Q: The target is a bacterial PadR family transcriptional regulator: MSKTLGQFELLLLLAVLRLGDRAYGVTIRRELAERTGRVVSAGAVYTALERLERRGLATSWLGEPTPERGGRAKRYYRILPAGEEAVARTQALLRGLAADLGPRFEVP

The starting binder is a nanobody, numbered sequentially along its chain: QVQLVESGGGLVQPGGSLRLSCAASGFTFSSYFMNWYRQVPGQGLEWVTSITTKGYTAYADSVKGRFTVSRDNPKSTVSLQMNSLKPEDTGVYYCMAMGQRPDHPDHWGQGTQVTVSS

Computed backbone of the complex, before any changes:
Amino acid sequence: MSKTLGQFELLLLLAVLRLGDRAYGVTIRRELAERTGRVVSAGAVYTALERLERRGLATSWLGEPTPERGGRAKRYYRILPAGEEAVARTQALLRGLAADLGPRFEVP
Amino acid sequence: QVQLVESGGGLVQPGGSLRLSCAASGFTFSSYFMNWYRQVPGQGLEWVTSITTKGYTAYADSVKGRFTVSRDNPKSTVSLQMNSLKPEDTGVYYCMAMGQRPDHPDHWGQGTQVTVSS
């Protein structure tokens, strides 16, 4: 059985999915901070994304330099089919574990 | 012109093996991550396995340990070694190429039939 996603990994992949072609380090951190209300360290994000890439769940590439970054290239990320499967499985597990516990605990 | 051509499908008994191959042309193969999907009768299209440009692999749980994906960038081919085949592996297997960016079009092959039956 494939390893499940940890909570941070799930949030990262969902952020990458939501951002689409705008998914790079700064935007991913901003998305997570806005959704969770917490400061998200750059190191934690890059370390987790690198691990996800080695597992074949995501991939990255260097984009073209832009004026917004002083001409430096951004490293973009996209989710891969294995990552989409892992997100779906993890969400299904959460829904299953929360089922029939009462309305207060139902996963939306 | 972009082409992906699968081959190696056929009829095999349960427990047998097949090796699928996908020959690519018309794009920079080494820059694409390659995927195998299958259409199983009565089900939708199912992801089977992927191999990235750096050689990282991932497998659906249903095939892990039985299937092995590999790529040969000089020959512009991706292969799928399928061992310990089961009747539920029956389906049309498609090769699919994904570019780095989400806004680049995916390229699909026409598929090859795999039938696992006594």
């Amino acid at each position: 059985m494939s390893k499940t996603l940890g909570q941070f990994e799930l949030l990262l992949l969902l952020a990458v999915l939501r951002l689409g072609d705008r998914a790079y380090g700064v935007t991913i951190r901003r998305e997570l901070a806005e959704r969770t209300g917490r400061v998200v360290s750059a190191g934690a994000v890059y370390t987790a994304l690198e691990r996800l890439e080695r597992r074949g769940l995501a991939t990255s590439w260097l984009g073209e330099p832009t004026p917004e970054r002083g001409g430096r290239a951004k490293r973009y990320y996209r989710i891969l089919p294995a990552g989409e499967e892992a997100v779906a499985r993890t969400q299904a597990l959460l829904r299953g574990l929360a089922a029939d516990l009462g309305p207060r605990f139902e996963v939306p | 012109q972009v082409q992906l051509v699968e081959s190696g499908g056929g009829l095999v008994q349960p427990g047998g093996s097949l090796r699928l191959s996908c020959a690519a042309s018309g794009f920079t193969f080494s820059s694409y991550f390659m995927n195998w999907y299958r259409q199983v009768p009565g089900q939708g299209l199912e992801w089977v396995t992927s191999i990235t440009t750096k050689g990282y692999t991932a497998y659906a749980d249903s095939v892990k340990g039985r299937f092995t994906v590999s790529r040969d960038n000089p020959k512009s081919t991706v292969s799928l070694q399928m061992n310990s085949l089961k009747p539920e592996d029956t389906g049309v297997y498609y090769c699919m190429a994904m570019g780095q960016r989400p806004d680049h079009p995916d390229h699909w092959g026409q598929g090859t039939q795999v039938t696992v039956s006594s």

How does it sit?

A: Every structure and outcome here is a prediction, not an experimental measurement. The binder's CDR3 lies across the target's Asp21, Trp61, Arg78 and Pro81, while Phe33 in CDR1 meets target Leu80. In CDR2, Lys54 and Tyr56 reach the target helix bearing Glu53 and Arg54. Framework Trp47 rests against target Pro81, Ala82 and Glu85, and framework Asp61 engages target Ser2 and Arg89.

Q: Does P102E, in CDR3, gain or lose predicted affinity?

A: It loses affinity and is dropped. Pro102 nestles against the target's Asp21, Trp61 and Arg78, whereas this candidate has no reliable placement. Glutamate may loosen the loop or repel Asp21.

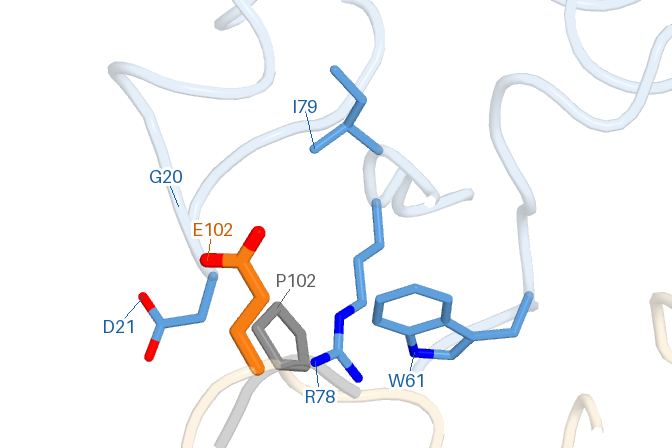
P102E near target Asp21, Trp61 and Arg78, with the old side chain gray, the new orange and target residues blue. In every panel, a dashed line is a polar contact in that particular model; the text follows the consensus of the predictions, so the two can differ.

Q: Does K54Y, in CDR2, help or harm predicted binding?

A: It helps, giving the best design so far. A salt bridge to target Glu53 becomes a hydrogen bond to its backbone. The binder shifts, its Tyr56 leaving target Glu53 and Arg54, and its Pro102 leaving target Asp21. These contacts don't readily explain the gain.

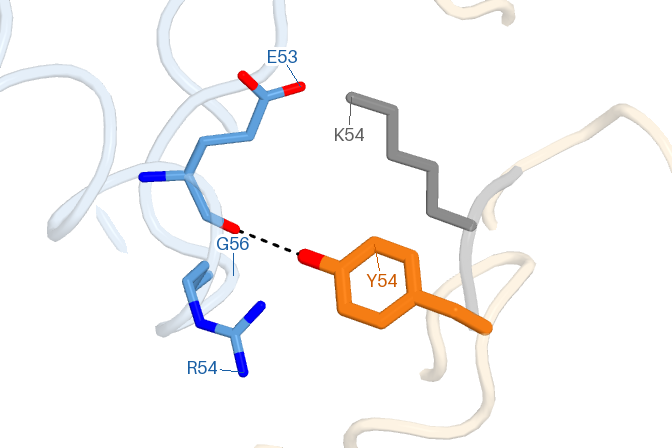
K54Y near target Glu53, Arg54 and Gly56.

Q: Is modelled binding enhanced by N35D in CDR1 with Y56L and P102E?

A: No, greatly diminished, so Tyr54 remains the only change. Asn35 grazes target Pro81, Tyr56 leans on target Arg55, and Pro102 meets target Trp61 and Arg78. The candidate finds no dependable fit, and blame cannot be apportioned.

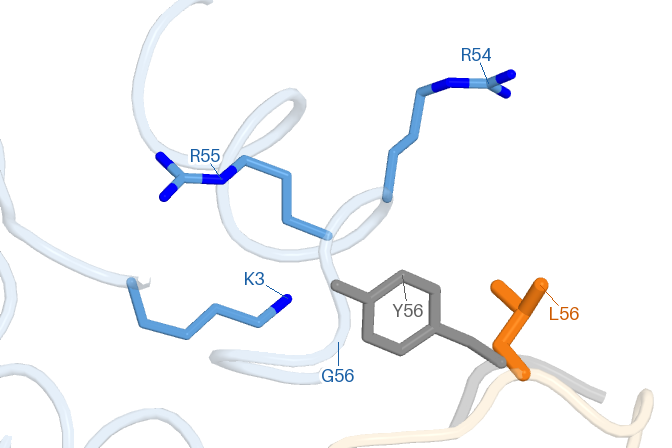
Y56L overlaid on the earlier pose, near target Arg54, Arg55 and Gly56.

Q: What does F33D do to the complex's predicted strength?

A: It weakens it sharply and is discarded. Phe33 covers target Thr59 and Leu80; with aspartate, placement becomes uncertain. Losing that nonpolar cover may be costly in this design.

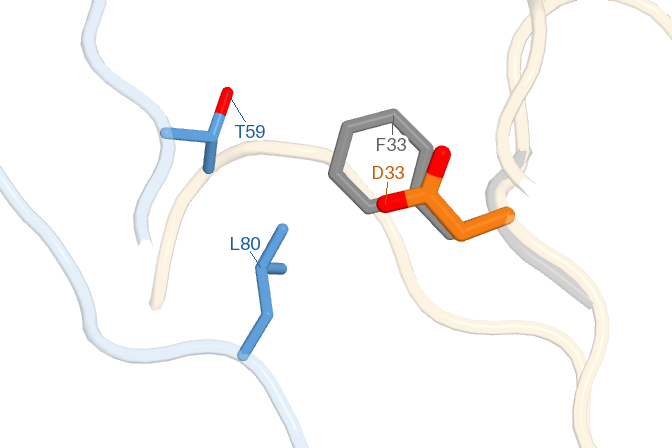
F33D overlaid on the earlier pose, near target Thr59 and Leu80.

Q: Does N35L leave predicted binding intact?

A: No, it badly impairs it, so Asn35 stays. No convincing complex emerges. Asparagine's faint contact with target Pro81 explains little; it may support the binder's own structure.

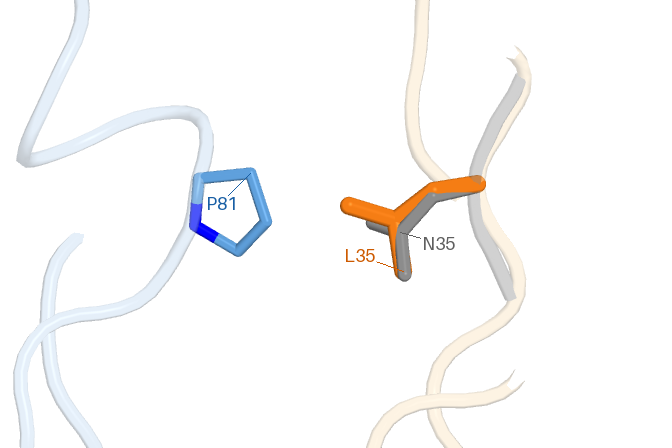
N35L overlaid on the earlier pose, near target Pro81.

Q: Does G99L, in CDR3, raise or lower expected affinity?

A: It raises it and joins Tyr54 in the best design so far. The backbone hydrogen bond to target Arg78 persists, the binder shifts, and its Asp106 gains a salt bridge to that arginine. Replacing flexible glycine may steady the loop.

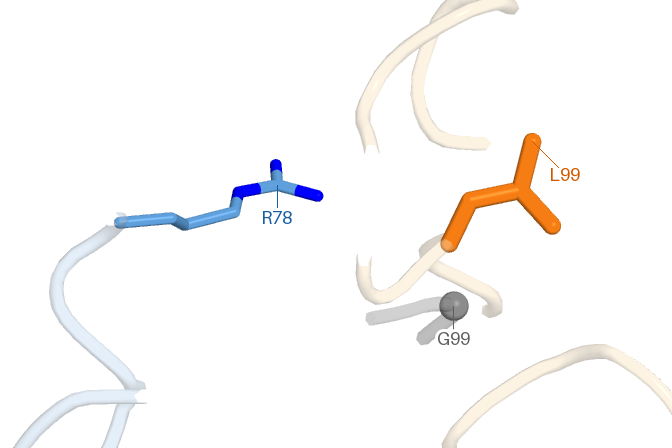
G99L near target Arg78.

Q: Do N35T, Y56E and D106P together help or harm in the model?

A: They harm severely, and none is kept. They replace the side chains behind Asn35's touch on target Pro81, Tyr56's hydrogen bond to the target's Arg55 backbone and Asp106's new salt bridge. No trustworthy pose results, and any of them could be responsible.

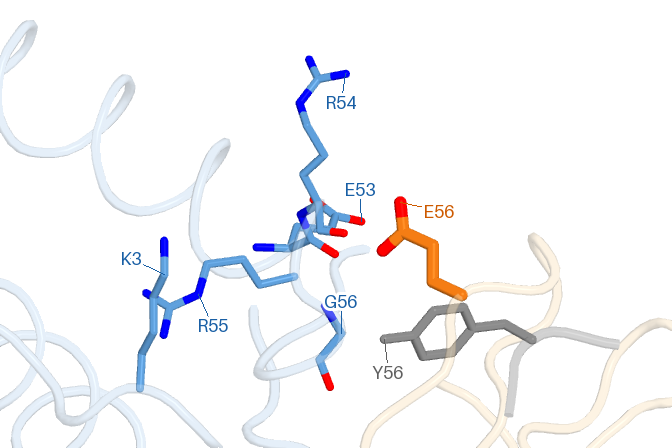
Y56E near target Glu53, Arg54, Arg55 and Gly56.

Q: Do F33D and the CDR3 changes M98I and Q100M enhance predicted binding?

A: No, it falls steeply, and they are rejected. Phe33 meets target Leu80, Met98 lies against target Arg78 and Pro81, and Gln100 hydrogen-bonds to target Thr59 and the Ser60 backbone. Methionine cannot replicate those bonds, but the candidate's placement is too uncertain to single out a cause.

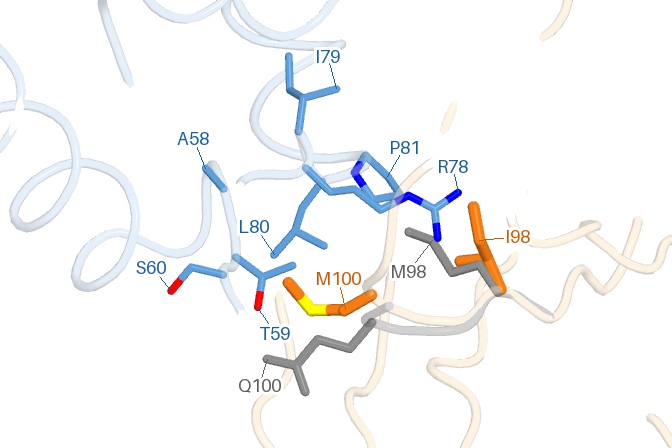
Q100M and M98I overlaid on the earlier pose, near target Thr59, Ser60, Arg78 and Pro81.

Q: How do F33D, T57W in CDR2 and D103S in CDR3 affect the modelled complex?

A: They strengthen it, and all enter the best design so far. Asp33 keeps contact with target Leu80 and hydrogen-bonds to Thr59, which binder Gln100 releases. Positions 57 and 103 previously lacked steady contacts; now Trp57 brushes target Arg55 and Gly56, and Ser103 hydrogen-bonds to target Asp21, plausibly a better neighbour than another acid. Binder Tyr56 returns to target Glu53 and Arg54. The credit belongs to the combination.

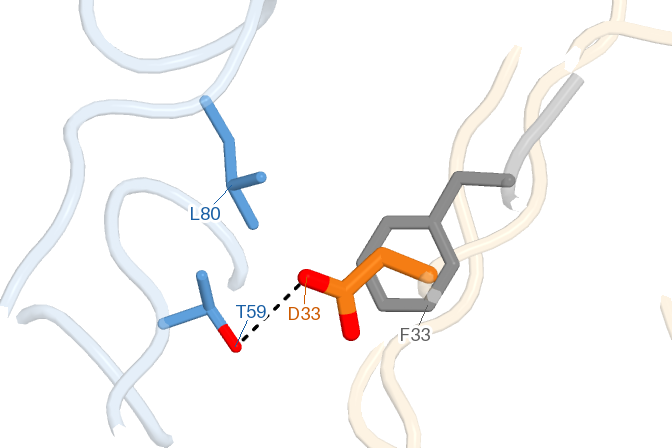
F33D near target Thr59 and Leu80.

Q: Does predicted binding stay intact with Y56F?

A: No, it suffers greatly, so Tyr56 stays. Tyrosine lies against target Glu53 and Arg54, while phenylalanine yields no settled pose. Only the hydroxyl differs, suggesting its polarity suits these charged neighbours.

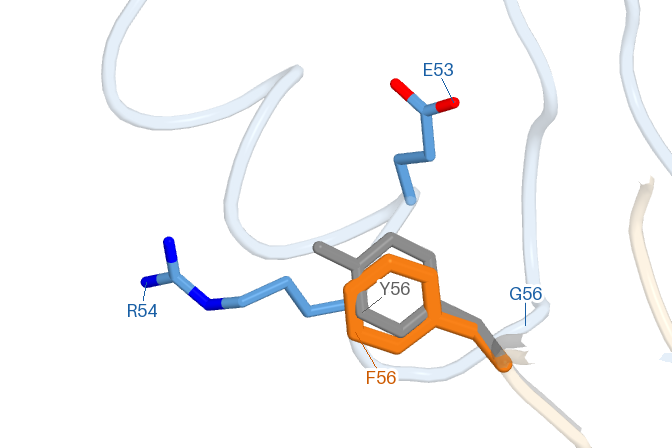
Y56F overlaid on the earlier pose, near target Glu53 and Arg54.

Q: Is predicted affinity gained or lost with D33G, S50T in CDR2 and R101P in CDR3?

A: Much is lost, and none carries forward. Glycine cannot make Asp33's hydrogen bond to target Thr59, proline lacks Arg101's reach across target Asp21 and Trp61, and Ser50 only skims target Pro81. Without a reliable pose, their effects are inseparable.

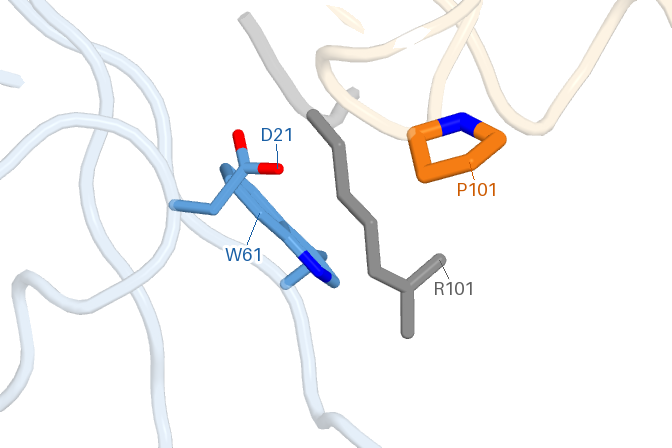
R101P overlaid on the earlier pose, near target Asp21 and Trp61.

Q: Is Y54K predicted to help or harm?

A: It helps, restoring lysine in the best design so far. Tyrosine now merely rests against target Glu53; lysine forms a salt bridge, apparently outweighing the like charge of nearby target Arg75. The opposite change helped earlier, so the preference seems to depend on the surrounding design.

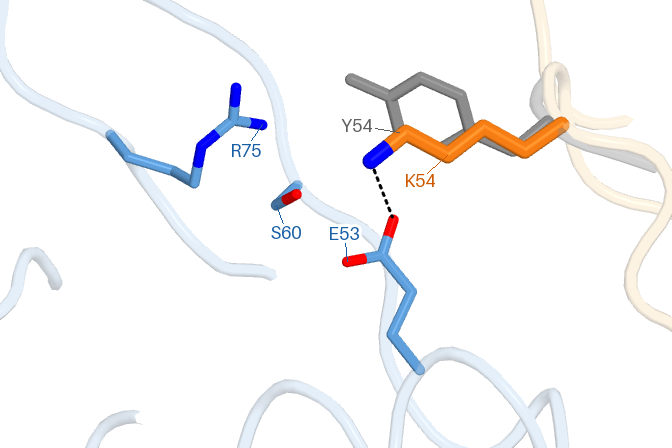
Y54K near target Glu53 and Arg75.

Q: Does Y56S enhance computed binding?

A: No, it is much diminished, and serine is rejected. The binder has no clear placement. Serine retains a hydroxyl but is probably too short to cover target Glu53 and Arg54 as tyrosine does.

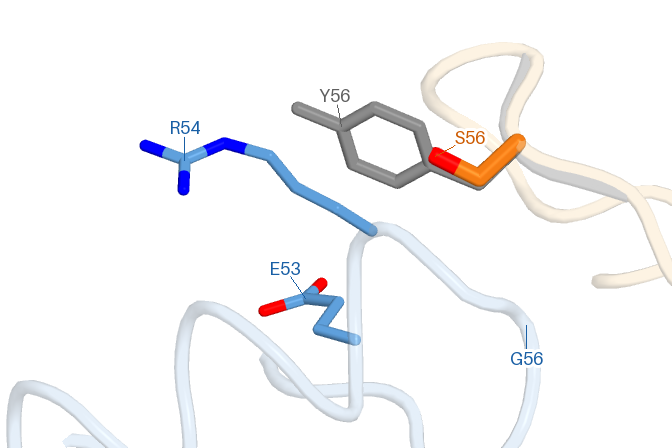
Y56S overlaid on the earlier pose, near target Glu53 and Arg54.

Q: What does Y56R do to the predicted strength?

A: It weakens it greatly and is dropped. Tyrosine's contacts give way to an unresolved pose. Arginine has length but no aromatic ring, and its charge may disagree with target Arg54.

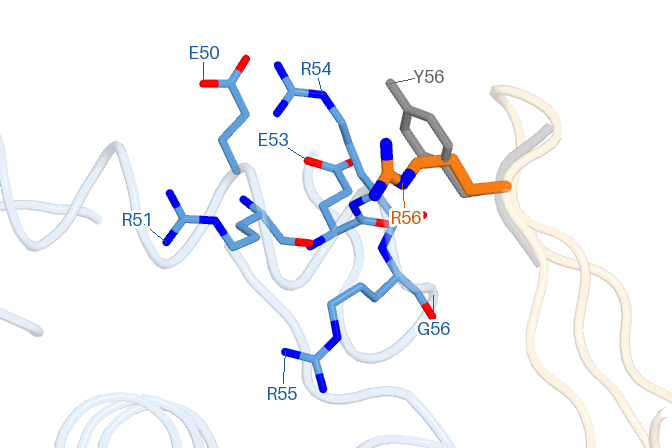
Y56R overlaid on the earlier pose, near target Glu53, Arg54 and Arg55.

Q: Does D33F leave modelled binding intact?

A: No, it impairs it heavily, so Asp33 stays. Phenylalanine touches target Thr59 and Leu80 but cannot hydrogen-bond to the threonine. Binder Asp61, Met98 and Asp106 also lose their links to target Ser2, Leu80 and Arg78, respectively. Aspartate, harmful alone earlier, evidently suits this later design.

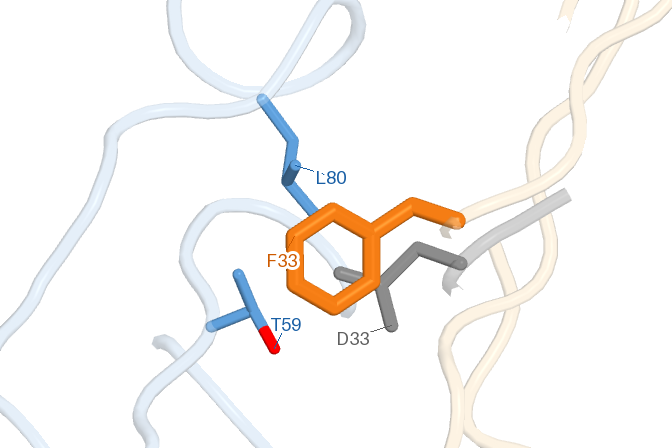
D33F near target Thr59 and Leu80.

Q: Does Y56Q gain or lose expected affinity?

A: It loses a great deal and is discarded. Glutamine holds target Glu53 but not Arg54, and binder Ala58 leaves target Gly56. Polarity without tyrosine's broad ring seems insufficient.

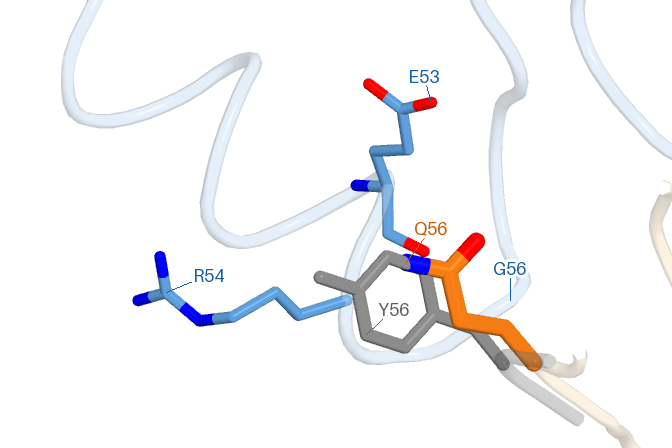
Y56Q near target Glu53, Arg54 and Gly56.

Q: Do K54T, Y56P and L99M help or harm predicted binding?

A: They harm it greatly and are not adopted. Lys54's salt bridge and Tyr56's ring disappear, while Leu99 has only glancing contact with target Arg78. No credible pose emerges; the CDR2 losses are plausible causes, though not isolated.

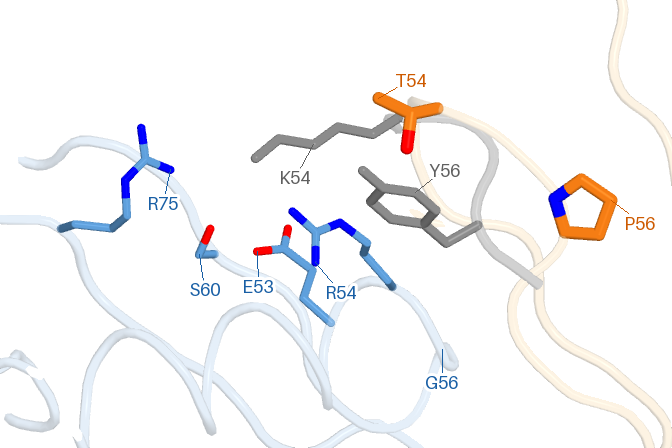
K54T and Y56P overlaid on the earlier pose, near target Glu53, Arg54 and Arg75.

Q: Which design is best overall?

A: The one carrying F33D, T57W, G99L and D103S, with Lys54 restored. It is predicted to bind far better than the start, with a confidently modelled interface: QVQLVESGGGLVQPGGSLRLSCAASGFTFSSYDMNWYRQVPGQGLEWVTSITTKGYWAYADSVKGRFTVSRDNPKSTVSLQMNSLKPEDTGVYYCMAMLQRPSHPDHWGQGTQVTVSS

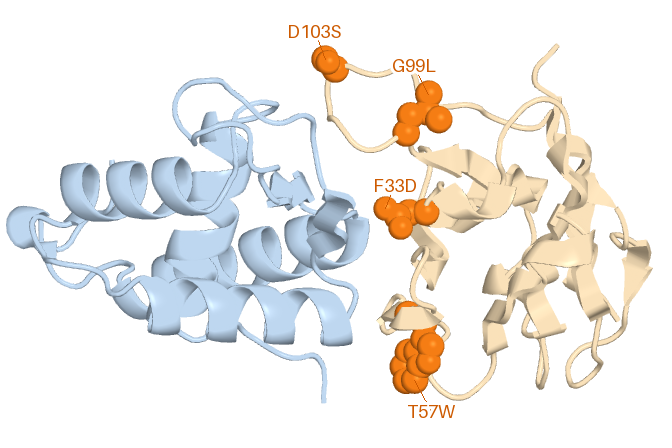
The final complex, with the target pale blue, the binder pale orange and side chains differing from the start as orange spheres.

Q: What does this target want from a binder?

A: The predictions favor tyrosine at binder position 56, against target Glu53 and Arg54, apparently for both ring and hydroxyl. Alongside Trp57 and Ser103, they prefer Lys54 pairing with target Glu53 and Asp33 hydrogen-bonding to target Thr59; both preferences were reversed in earlier designs.

In CDR3, the favored design has leucine at 99, nonpolar Met98 against target Arg78 and Leu80, and Gln100 and Arg101 covering target Trp61 while bonding to Arg78's backbone. Pro102 and small, polar Ser103 meet target Asp21, and acidic Asp106 pairs with target Arg78. Framework Trp47 and Asp61 supply aromatic contact and a salt bridge, though neither is tested.

The predictions argue against replacing Tyr56, putting leucine at 35 or glutamate at 102, and assuming that a change behaves alike in every background.